# A nanobody against a helical face of ribose 5-phosphate isomerase

A protein surface rich in charged and amide side chains is already well served by water. A binder must replace the hydrogen bonds it displaces, accommodate neighbouring charges of opposite sign, and cover whatever nonpolar surface is available. The largely helical site considered here, on a sequence from a clostridial ribose 5-phosphate isomerase, posed this problem to a nanobody. All structures and binding outcomes described below were predicted by computation, and none was measured.

The target sequence was: MEYKDLKRYQYEKIIQILCQYNNIDENDIIPLLKDKECKYLLLLLLKSNKCTDEIILEEIMPSKTKTSIKYNFKKAEEKLYVNKDFREKYFEIQKIIKEII

The starting nanobody was: QVQLVESGGGMVQPGGSLRLSCAASGFTFRSSDMAWVRRAPGKGPEWVSTILYILGYTYYADSVKGRFTISRDNAKNTLYLQMNSLKPEDTALYYCARPSRPGTSPVSLDYAYWGQGTQVTVSS

Here is the predicted structure of the unmutated complex.
């Protein structure tokens, strides 16, 4: 694995930051996918940071279909628009990501 | 207090193999990226390899790619470096390192914690 594979690095770092923000100290993405709010944050943060490569998304979320990802992303956008607490959390985490990545 | 203790170094002939270990304590090992860094005689530190902790992605310096394999055992809080096809230019003090922050590039030398190192000597 050479420096040229830095795209996957970004996906991993976003997942790490989200886990750390939520005090998840496991070495797995599964806790994020089991919690609806964390799953919505993950999808929004990945897209906001141009982490939309379908091959990589299939690697990190093998149990999710392309249709399911699109549906959950739309639900996440709706929550972002209407829920102030969720929106503030999203922007706080996005700020952390931009300072690191 | 963070402790990193490297072991497994020694003398080996060119083409030989060694496996380095790093025992970690004082932090949540399974939630930390880990790296190997080496310092050859008369030279500054050189990044060797990094392993990430969520998806397990690994990264290698071009000089060791295909010959070295980084791995970890989270149940034992131990980091490993399998070194195959060793060359005289691999002679160095090898350090286990923990990044200061989630950081930038896998090749960053910004590490907050270092072990004491284990010597690897490759010579005829």
């Amino acid at each position: 694995m050479e420096y040229k594979d830095l795209k996957r690095y970004q996906y991993e770092k976003i997942i790490q930051i989200l886990c750390q923000y939520n005090n998840i100290d496991e070495n797995d993405i599964i806790p994020l996918l089991k919690d609806k709010e964390c799953k919505y944050l993950l999808l929004l943060l990945l897209k906001s940071n141009k982490c939309t490569d379908e091959i990589i998304l299939e690697e990190i979320m093998p149990s999710k279909t392309k249709t399911s990802i699109k549906y959950n992303f739309k639900k996440a956008e709706e929550k972002l628009y209407v829920n102030k607490d969720f929106r503030e959390k999203y922007f706080e985490i996005q700020k952390i990501i931009k300072e690191i990545i | 207090q963070v402790q990193l203790v490297e072991s497994g170094g020694g003398m080996v002939q060119p083409g030989g193999s060694l496996r380095l270990s790093c025992a970690a304590s004082g932090f949540t090992f399974r939630s930390s990226d880990m790296a190997w860094v080496r310092r050859a005689p008369g030279k500054g530190p050189e990044w060797v390899s990094t392993i990430l902790y969520i998806l397990g992605y690994t990264y290698y310096a071009d000089s060791v790619k295909g010959r070295f394999t980084i791995s970890r055992d989270n149940a034992k809080n131990t980091l490993y470096l399998q070194m195959n096809s060793l060359k005289p230019e691999d002679t160095a003090l090898y350090y286990c390192a923990r990044p200061s922050r989630p950081g930038t590039s896998p090749v960053s030398l910004d590490y907050a914690y270092w072990g004491q190192g284990t010597q690897v000597t490759v010579s005829s």

Residues are numbered sequentially along each chain, without an antibody numbering scheme. In the starting model, the binder's CDR2 loop lay around target Glu12, CDR1 reached target Lys13, Gln16 and Asp25, and CDR3 met target Tyr9 and Lys13. Each variant was made from the best design so far, the incumbent, and compared with it.

## CDR2 and the helix around target Glu12

Y57F removed the hydroxyl from binder Tyr57, which rested against target Arg8 and Glu12. The variant underperformed the incumbent by a wide margin in silico and could not be placed reliably on the target. The hydroxyl may have suited these charged surroundings, but the starting contacts showed no hydrogen bond from it and did not explain so large a loss.

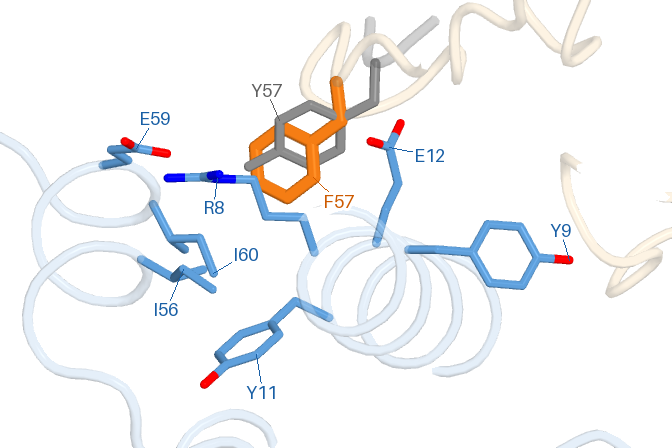
Y57F is shown near target Arg8 and Glu12, with the old side chain gray, the new one orange and target residues blue. Each close-up shows one of several predicted models, with close polar atoms joined by dashes; only those that persist from model to model count as bonds in the text.

R30G+Y57S altered the same tyrosine together with binder Arg30, which formed a salt bridge with target Asp25 and a hydrogen bond to its backbone. In silico, the pair underperformed severely. No dependable complex emerged. Both mutations removed contacting atoms, and their contributions could not be separated.

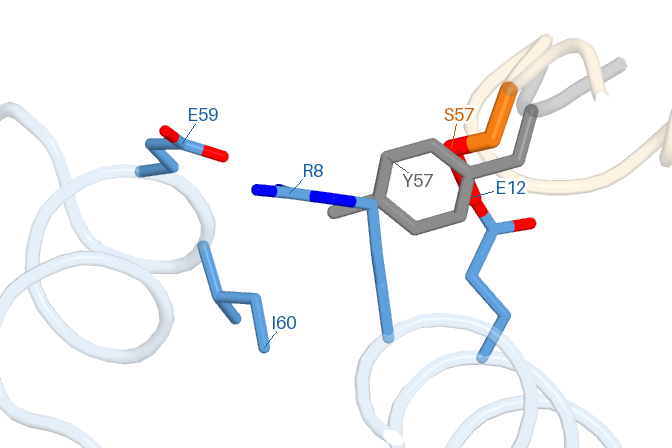
Y57S is shown with target Arg8, Glu12, Glu59 and Ile60.

Y57R+P106R put arginines in place of binder Tyr57, beside target Arg8 and Glu12, and CDR3 Pro106, which lay against target Tyr9. This variant greatly underperformed, and its modelled position was uncertain. Repulsion from target Arg8 and loss of the proline's rigidity were both plausible causes.

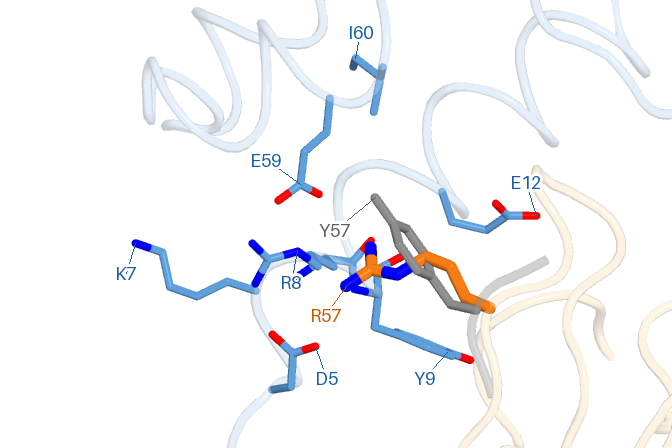
Y57R is overlaid on the incumbent's pose near target Arg8, Tyr9 and Glu12.

L52W enlarged binder Leu52, which sat against target Tyr9 and Glu12. The tryptophan variant underperformed heavily in silico, with no credible binding geometry. An indole was probably too bulky for the space that leucine occupied against the helix.

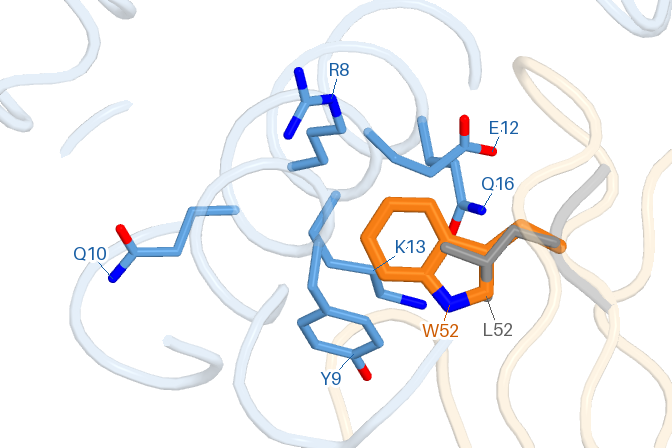
L52W is overlaid on the incumbent's pose among target Tyr9, Glu12, Lys13 and Gln16.

L55G deleted the side chain of binder Leu55, which touched target Glu12, Ile15 and Ile60 while its backbone hydrogen-bonded to Glu12. The calculations had it underperforming by a large margin and left its placement unresolved. Glycine presumably uncovered the nonpolar patch formed by the isoleucines, and may also have loosened the loop.

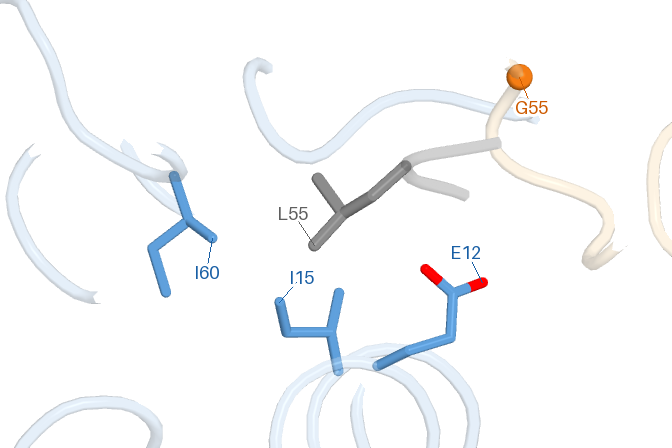
L55G is overlaid on the incumbent's pose beside target Glu12, Ile15 and Ile60.

L52Y+Y59T changed binder Leu52, next to target Tyr9 and Glu12, and binder Tyr59, which covered target Met1, Asp5 and Tyr9 and hydrogen-bonded to the Tyr9 backbone. The combination strongly underperformed in silico and gave no trustworthy complex. Crowding at position 52, lost aromatic surface at position 59, or both could have been responsible.

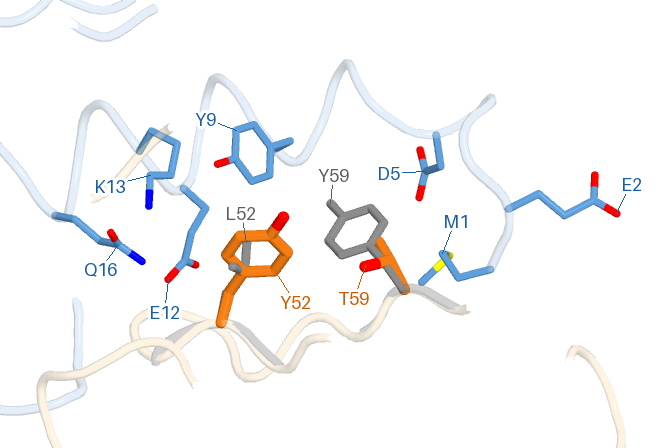
L52Y+Y59T is overlaid on the incumbent's pose with target Met1, Asp5, Tyr9 and Glu12.

L52R introduced a positive charge where binder Leu52 met target Tyr9 and Glu12. It too underperformed greatly in silico. No reliable arrangement was found, despite the nearby carboxylate. All the replacements tried here were larger than leucine, which suggested that a compact fit mattered more than charge pairing.

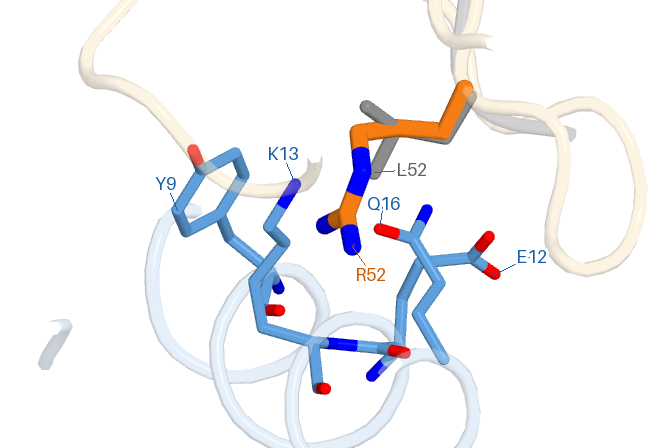
L52R is overlaid on the incumbent's pose near target Tyr9, Glu12, Lys13 and Gln16.

## CDR3 and the ends of the target chain

T104K replaced binder Thr104, whose backbone hydrogen-bonded to target Tyr9. The variant outperformed the starting design in silico and became the incumbent. Lys104 lay against Ile101, the target's last residue, and the bond to Tyr9 now came from the backbone of binder Gly103. Lysine's long hydrocarbon stem may have extended the loop's nonpolar reach while leaving its charge in water.

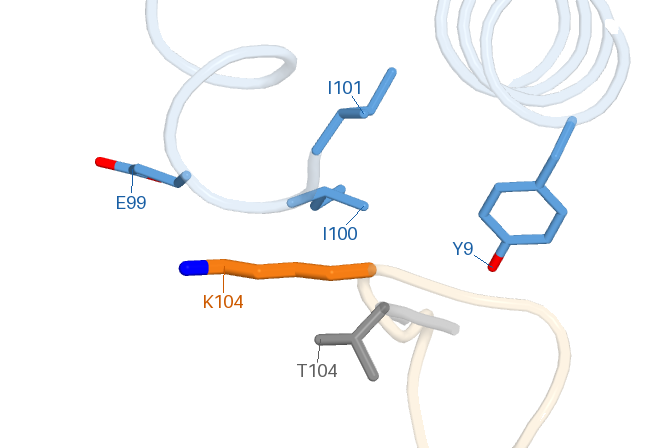
T104K is shown with target Tyr9, Glu99, Ile100 and Ile101.

P102M+G103S changed binder Pro102, which in this incumbent touched target Ile100, and Gly103, with its backbone bond to target Tyr9. Together the mutations outperformed the incumbent in silico, and both were carried forward. The new residues kept those contacts, while binder Lys104 shifted from target Ile101 to Ile100. A flexible methionine may have fitted the isoleucine better, or serine may have steadied the loop, but neither mutation was tested alone.

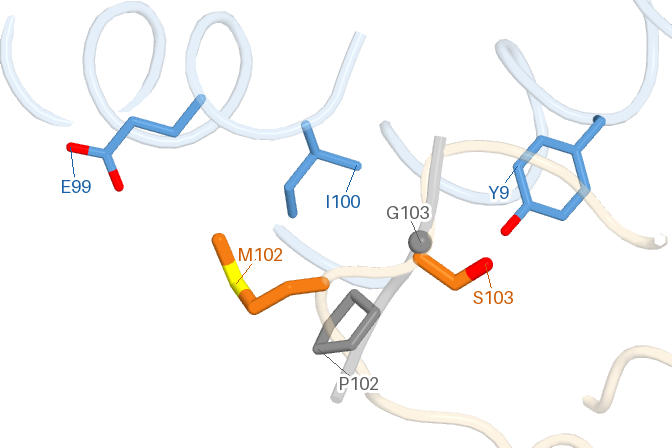
P102M+G103S is shown with target Tyr9, Glu99 and Ile100.

V107S put a small polar residue in place of binder Val107, which leaned on target Met1. In silico the serine variant outperformed its parent, which it replaced as incumbent. Ser107 scarcely reached Met1, and a contact appeared elsewhere, between binder Ser31 and target Asp25. The nanobody may have settled differently, although the local contacts did not explain the gain.

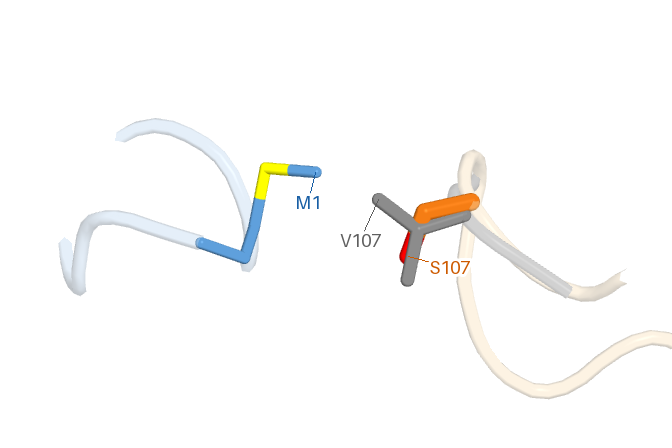
V107S is shown beside target Met1.

R101W+S103L altered binder Arg101, which touched target Gln20 and bonded through its backbone to Lys13, and binder Ser103, whose backbone bonded to target Tyr9. The pair underperformed in silico and was not retained. Both backbone bonds survived, and Trp101 contacted target Ile17 and Ile100 as well as Gln20. Broader contact was thus no guarantee of better predicted binding, perhaps because one or both bulky residues strained the loop.

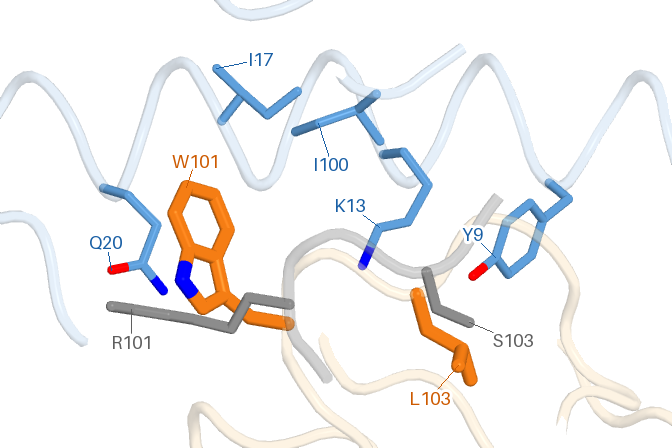
R101W+S103L is shown with target Tyr9, Lys13, Ile17, Gln20 and Ile100.

## The central helix from target Arg8 to Gln20

L55K placed a charged side chain where binder Leu55 met target Glu12, Ile15 and Ile60. The variant underperformed drastically in silico, and its orientation on the target was undetermined. Burying an ammonium group against isoleucines would be costly. Together with the glycine result, this pointed to a need for nonpolar cover at this patch.

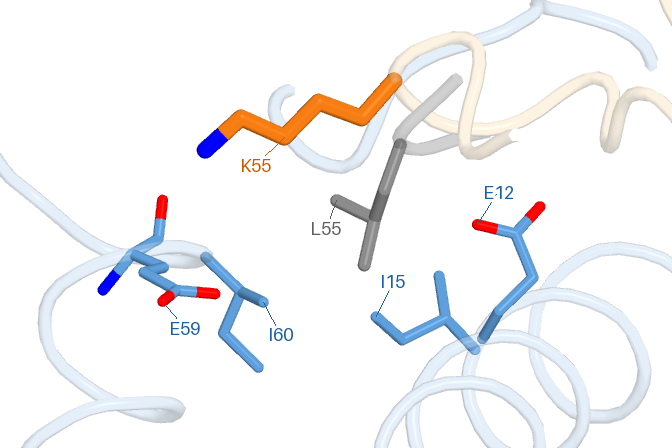
L55K is overlaid on the incumbent's pose with target Glu12, Ile15, Glu59 and Ile60.

R101T shortened binder Arg101, the neighbour of target Lys13 and Gln20. This single mutation was enough to make the design underperform by a large margin in silico. Thr101 kept the backbone bond to Lys13 but no longer reached Gln20, and binder Arg30 lost a contact with target Asn27. Reach toward Gln20 may have mattered, consistent with the milder loss in the tryptophan-containing variant, which preserved it.

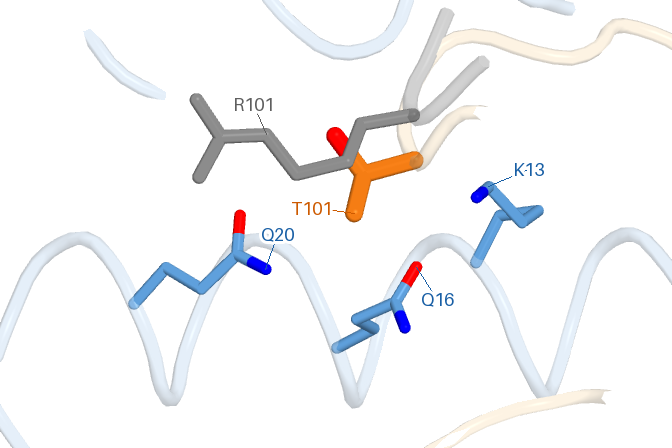
R101T is shown with target Lys13, Gln16 and Gln20.

Y53V+Y57R replaced binder Tyr53, which lay over target Gln16 and Asn27 and bonded through its backbone to Glu12, and binder Tyr57, beside target Arg8 and Glu12. The double mutant underperformed sharply in silico. Arg57 formed salt bridges with target Glu12 and Glu59 but approached the like charge of Arg8, while Val53 touched target Glu26 and Asn27. Binder Tyr59 gained a hydrogen bond to Glu12, whereas the backbones at binder positions 53 and 54 lost theirs. The new polar contacts apparently did not compensate for disturbing the loop's hold on Glu12.

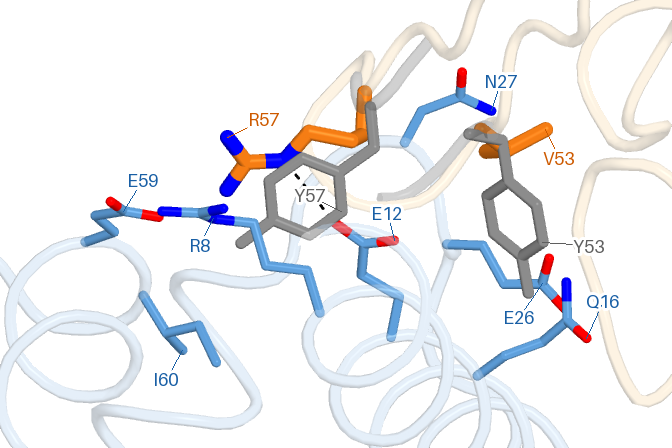
Y53V+Y57R is shown with target Arg8, Glu12, Gln16, Glu26, Asn27 and Glu59.

I54N+L55W changed adjacent binder residues whose backbones bonded to target Glu12. Ile54 also contacted target Ile15, Asn27 and Asp28, and Leu55 target Ile15 and Ile60. In silico the variant underperformed severely, yielding no convincing complex. Either a polar amide or an oversized ring could have spoiled the fit around target Ile15.

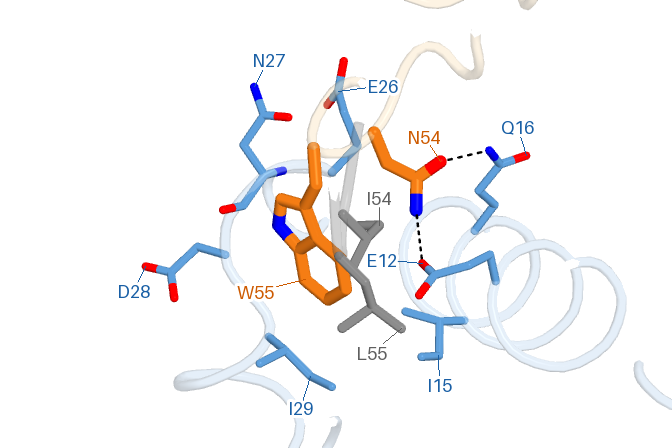
I54N+L55W is shown with target Glu12, Ile15, Asn27 and Asp28.

## The target loop around Asp25 and Asn27

R30Y replaced binder Arg30, which paired with the charge of target Asp25, bonded to its backbone and touched Asn27. The variant performed about as well as the incumbent in silico and was not adopted. Tyr30 hydrogen-bonded to both the side chain and backbone of Asp25 and rested against Asp25 and Asn27. Binder Ser31 exchanged its packing against Asp25 for a hydrogen bond. These neutral interactions seemed able to stand in for the salt bridge.

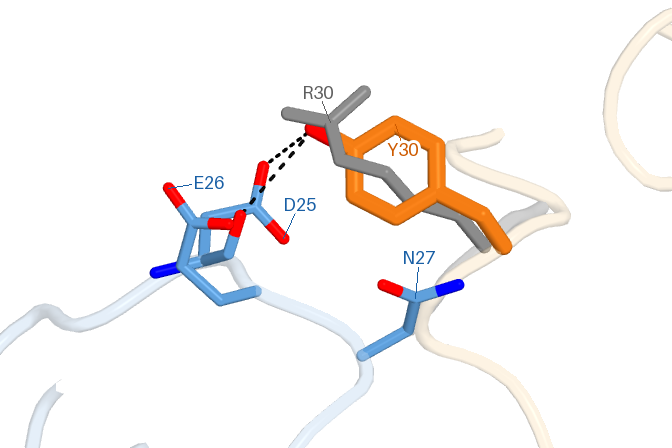
R30Y is shown with target Asp25, Glu26 and Asn27.

R30D+I54Y reversed the binder charge facing target Asp25 and enlarged binder Ile54, which nestled among target Glu12, Ile15, Asn27 and Asp28. The result greatly underperformed in silico and could not be positioned with confidence. Aspartate may have been repelled by the acidic loop, and tyrosine may have been too large, but neither effect was isolated.

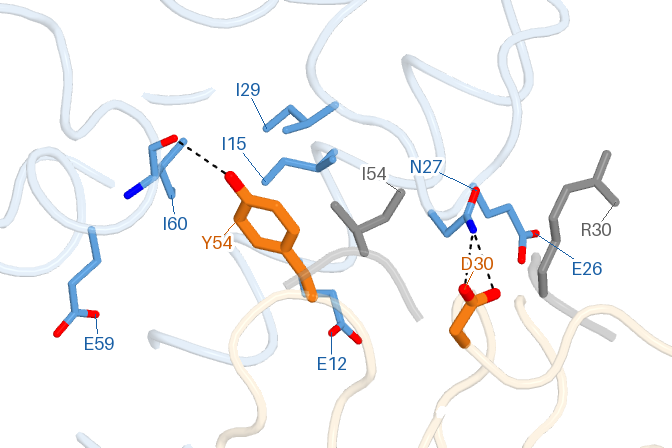
R30D+I54Y is shown with target Glu12, Ile15, Glu26 and Asn27.

T28P changed binder Thr28, which only grazed target Asp25. The variant roughly matched the incumbent in silico, so threonine stayed. Pro28 was similarly peripheral, and the contacts of binder Arg30 with target Asn27 and binder Ser31 with target Asp25 disappeared. Those contacts therefore probably contributed little.

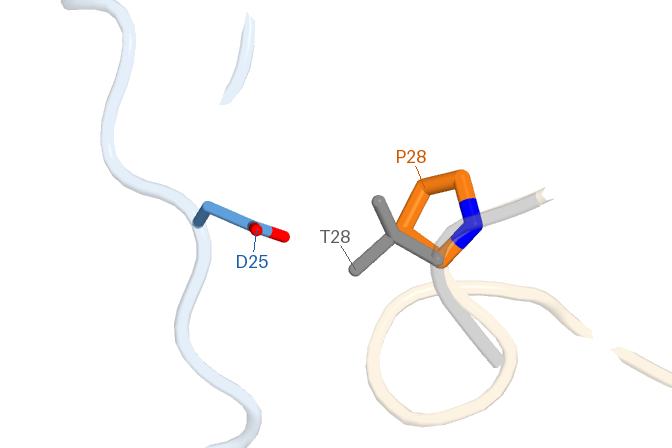
T28P is shown beside target Asp25.

Y53L substituted an aliphatic side chain for binder Tyr53, which covered target Gln16 and Asn27 and made a backbone bond to Glu12. The leucine variant underperformed by a wide margin in silico. Leu53 retained all those partners, although binder Tyr57 lost contact with target Glu12, and the same peripheral contacts vanished as with T28P. The contacts at position 53 did not explain the loss. Its ring may have helped to position CDR2, an inference that also fitted the valine-containing variant.

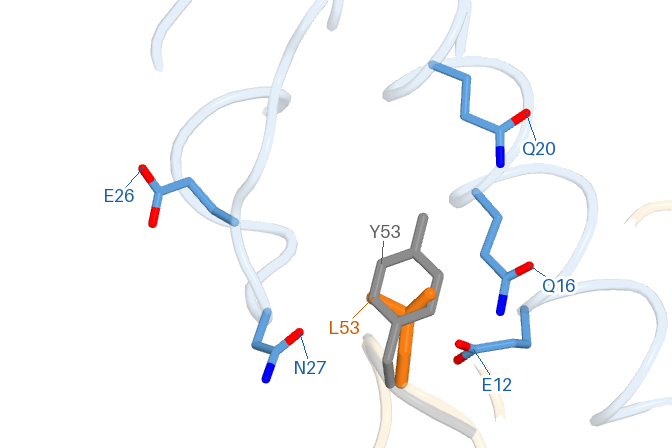
Y53L is shown with target Glu12, Gln16, Gln20, Glu26 and Asn27.

## The interface as a whole

The best design carried P102M+G103S+T104K+V107S, all in CDR3. It far outperformed the starting nanobody in silico, and its interface was predicted with confidence.

Its sequence was: QVQLVESGGGMVQPGGSLRLSCAASGFTFRSSDMAWVRRAPGKGPEWVSTILYILGYTYYADSVKGRFTISRDNAKNTLYLQMNSLKPEDTALYYCARPSRMSKSPSSLDYAYWGQGTQVTVSS

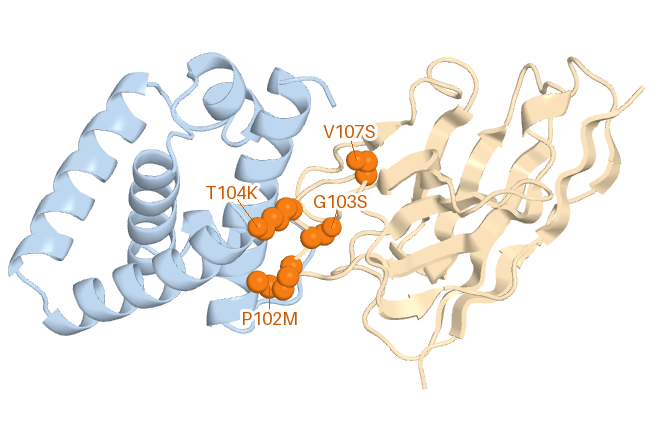
The final complex is shown with the target pale blue, the binder pale orange and side chains that differ from the start as orange spheres.

The predictions favored a binder whose CDR2 backbone, at positions 53 to 55, hydrogen-bonded to target Glu12. Around this anchor they favored a compact leucine at 52, tyrosines at 53 and 57, and a leucine at 55 to cover target Ile15 and Ile60. Binder Ile54, Tyr59 and Pro106 added further packing, although they were changed only alongside other residues and their individual importance remained uncertain.

In CDR3, the preferred arrangement had a long side chain at 101 reaching target Gln20, methionine at 102 and lysine at 104 against target Ile100, and serines at 103 and 107. In CDR1, either arginine or tyrosine at 30 served as a hydrogen-bond donor to target Asp25. The predictions argued against enlarging binder position 52, removing or charging the side chain at 55, shortening 101, or replacing the tyrosines at 53 and 57. On this highly charged surface, they favored preserving the close fit of CDR2 over adding charges to it, while extending CDR3 toward the target's C-terminal end.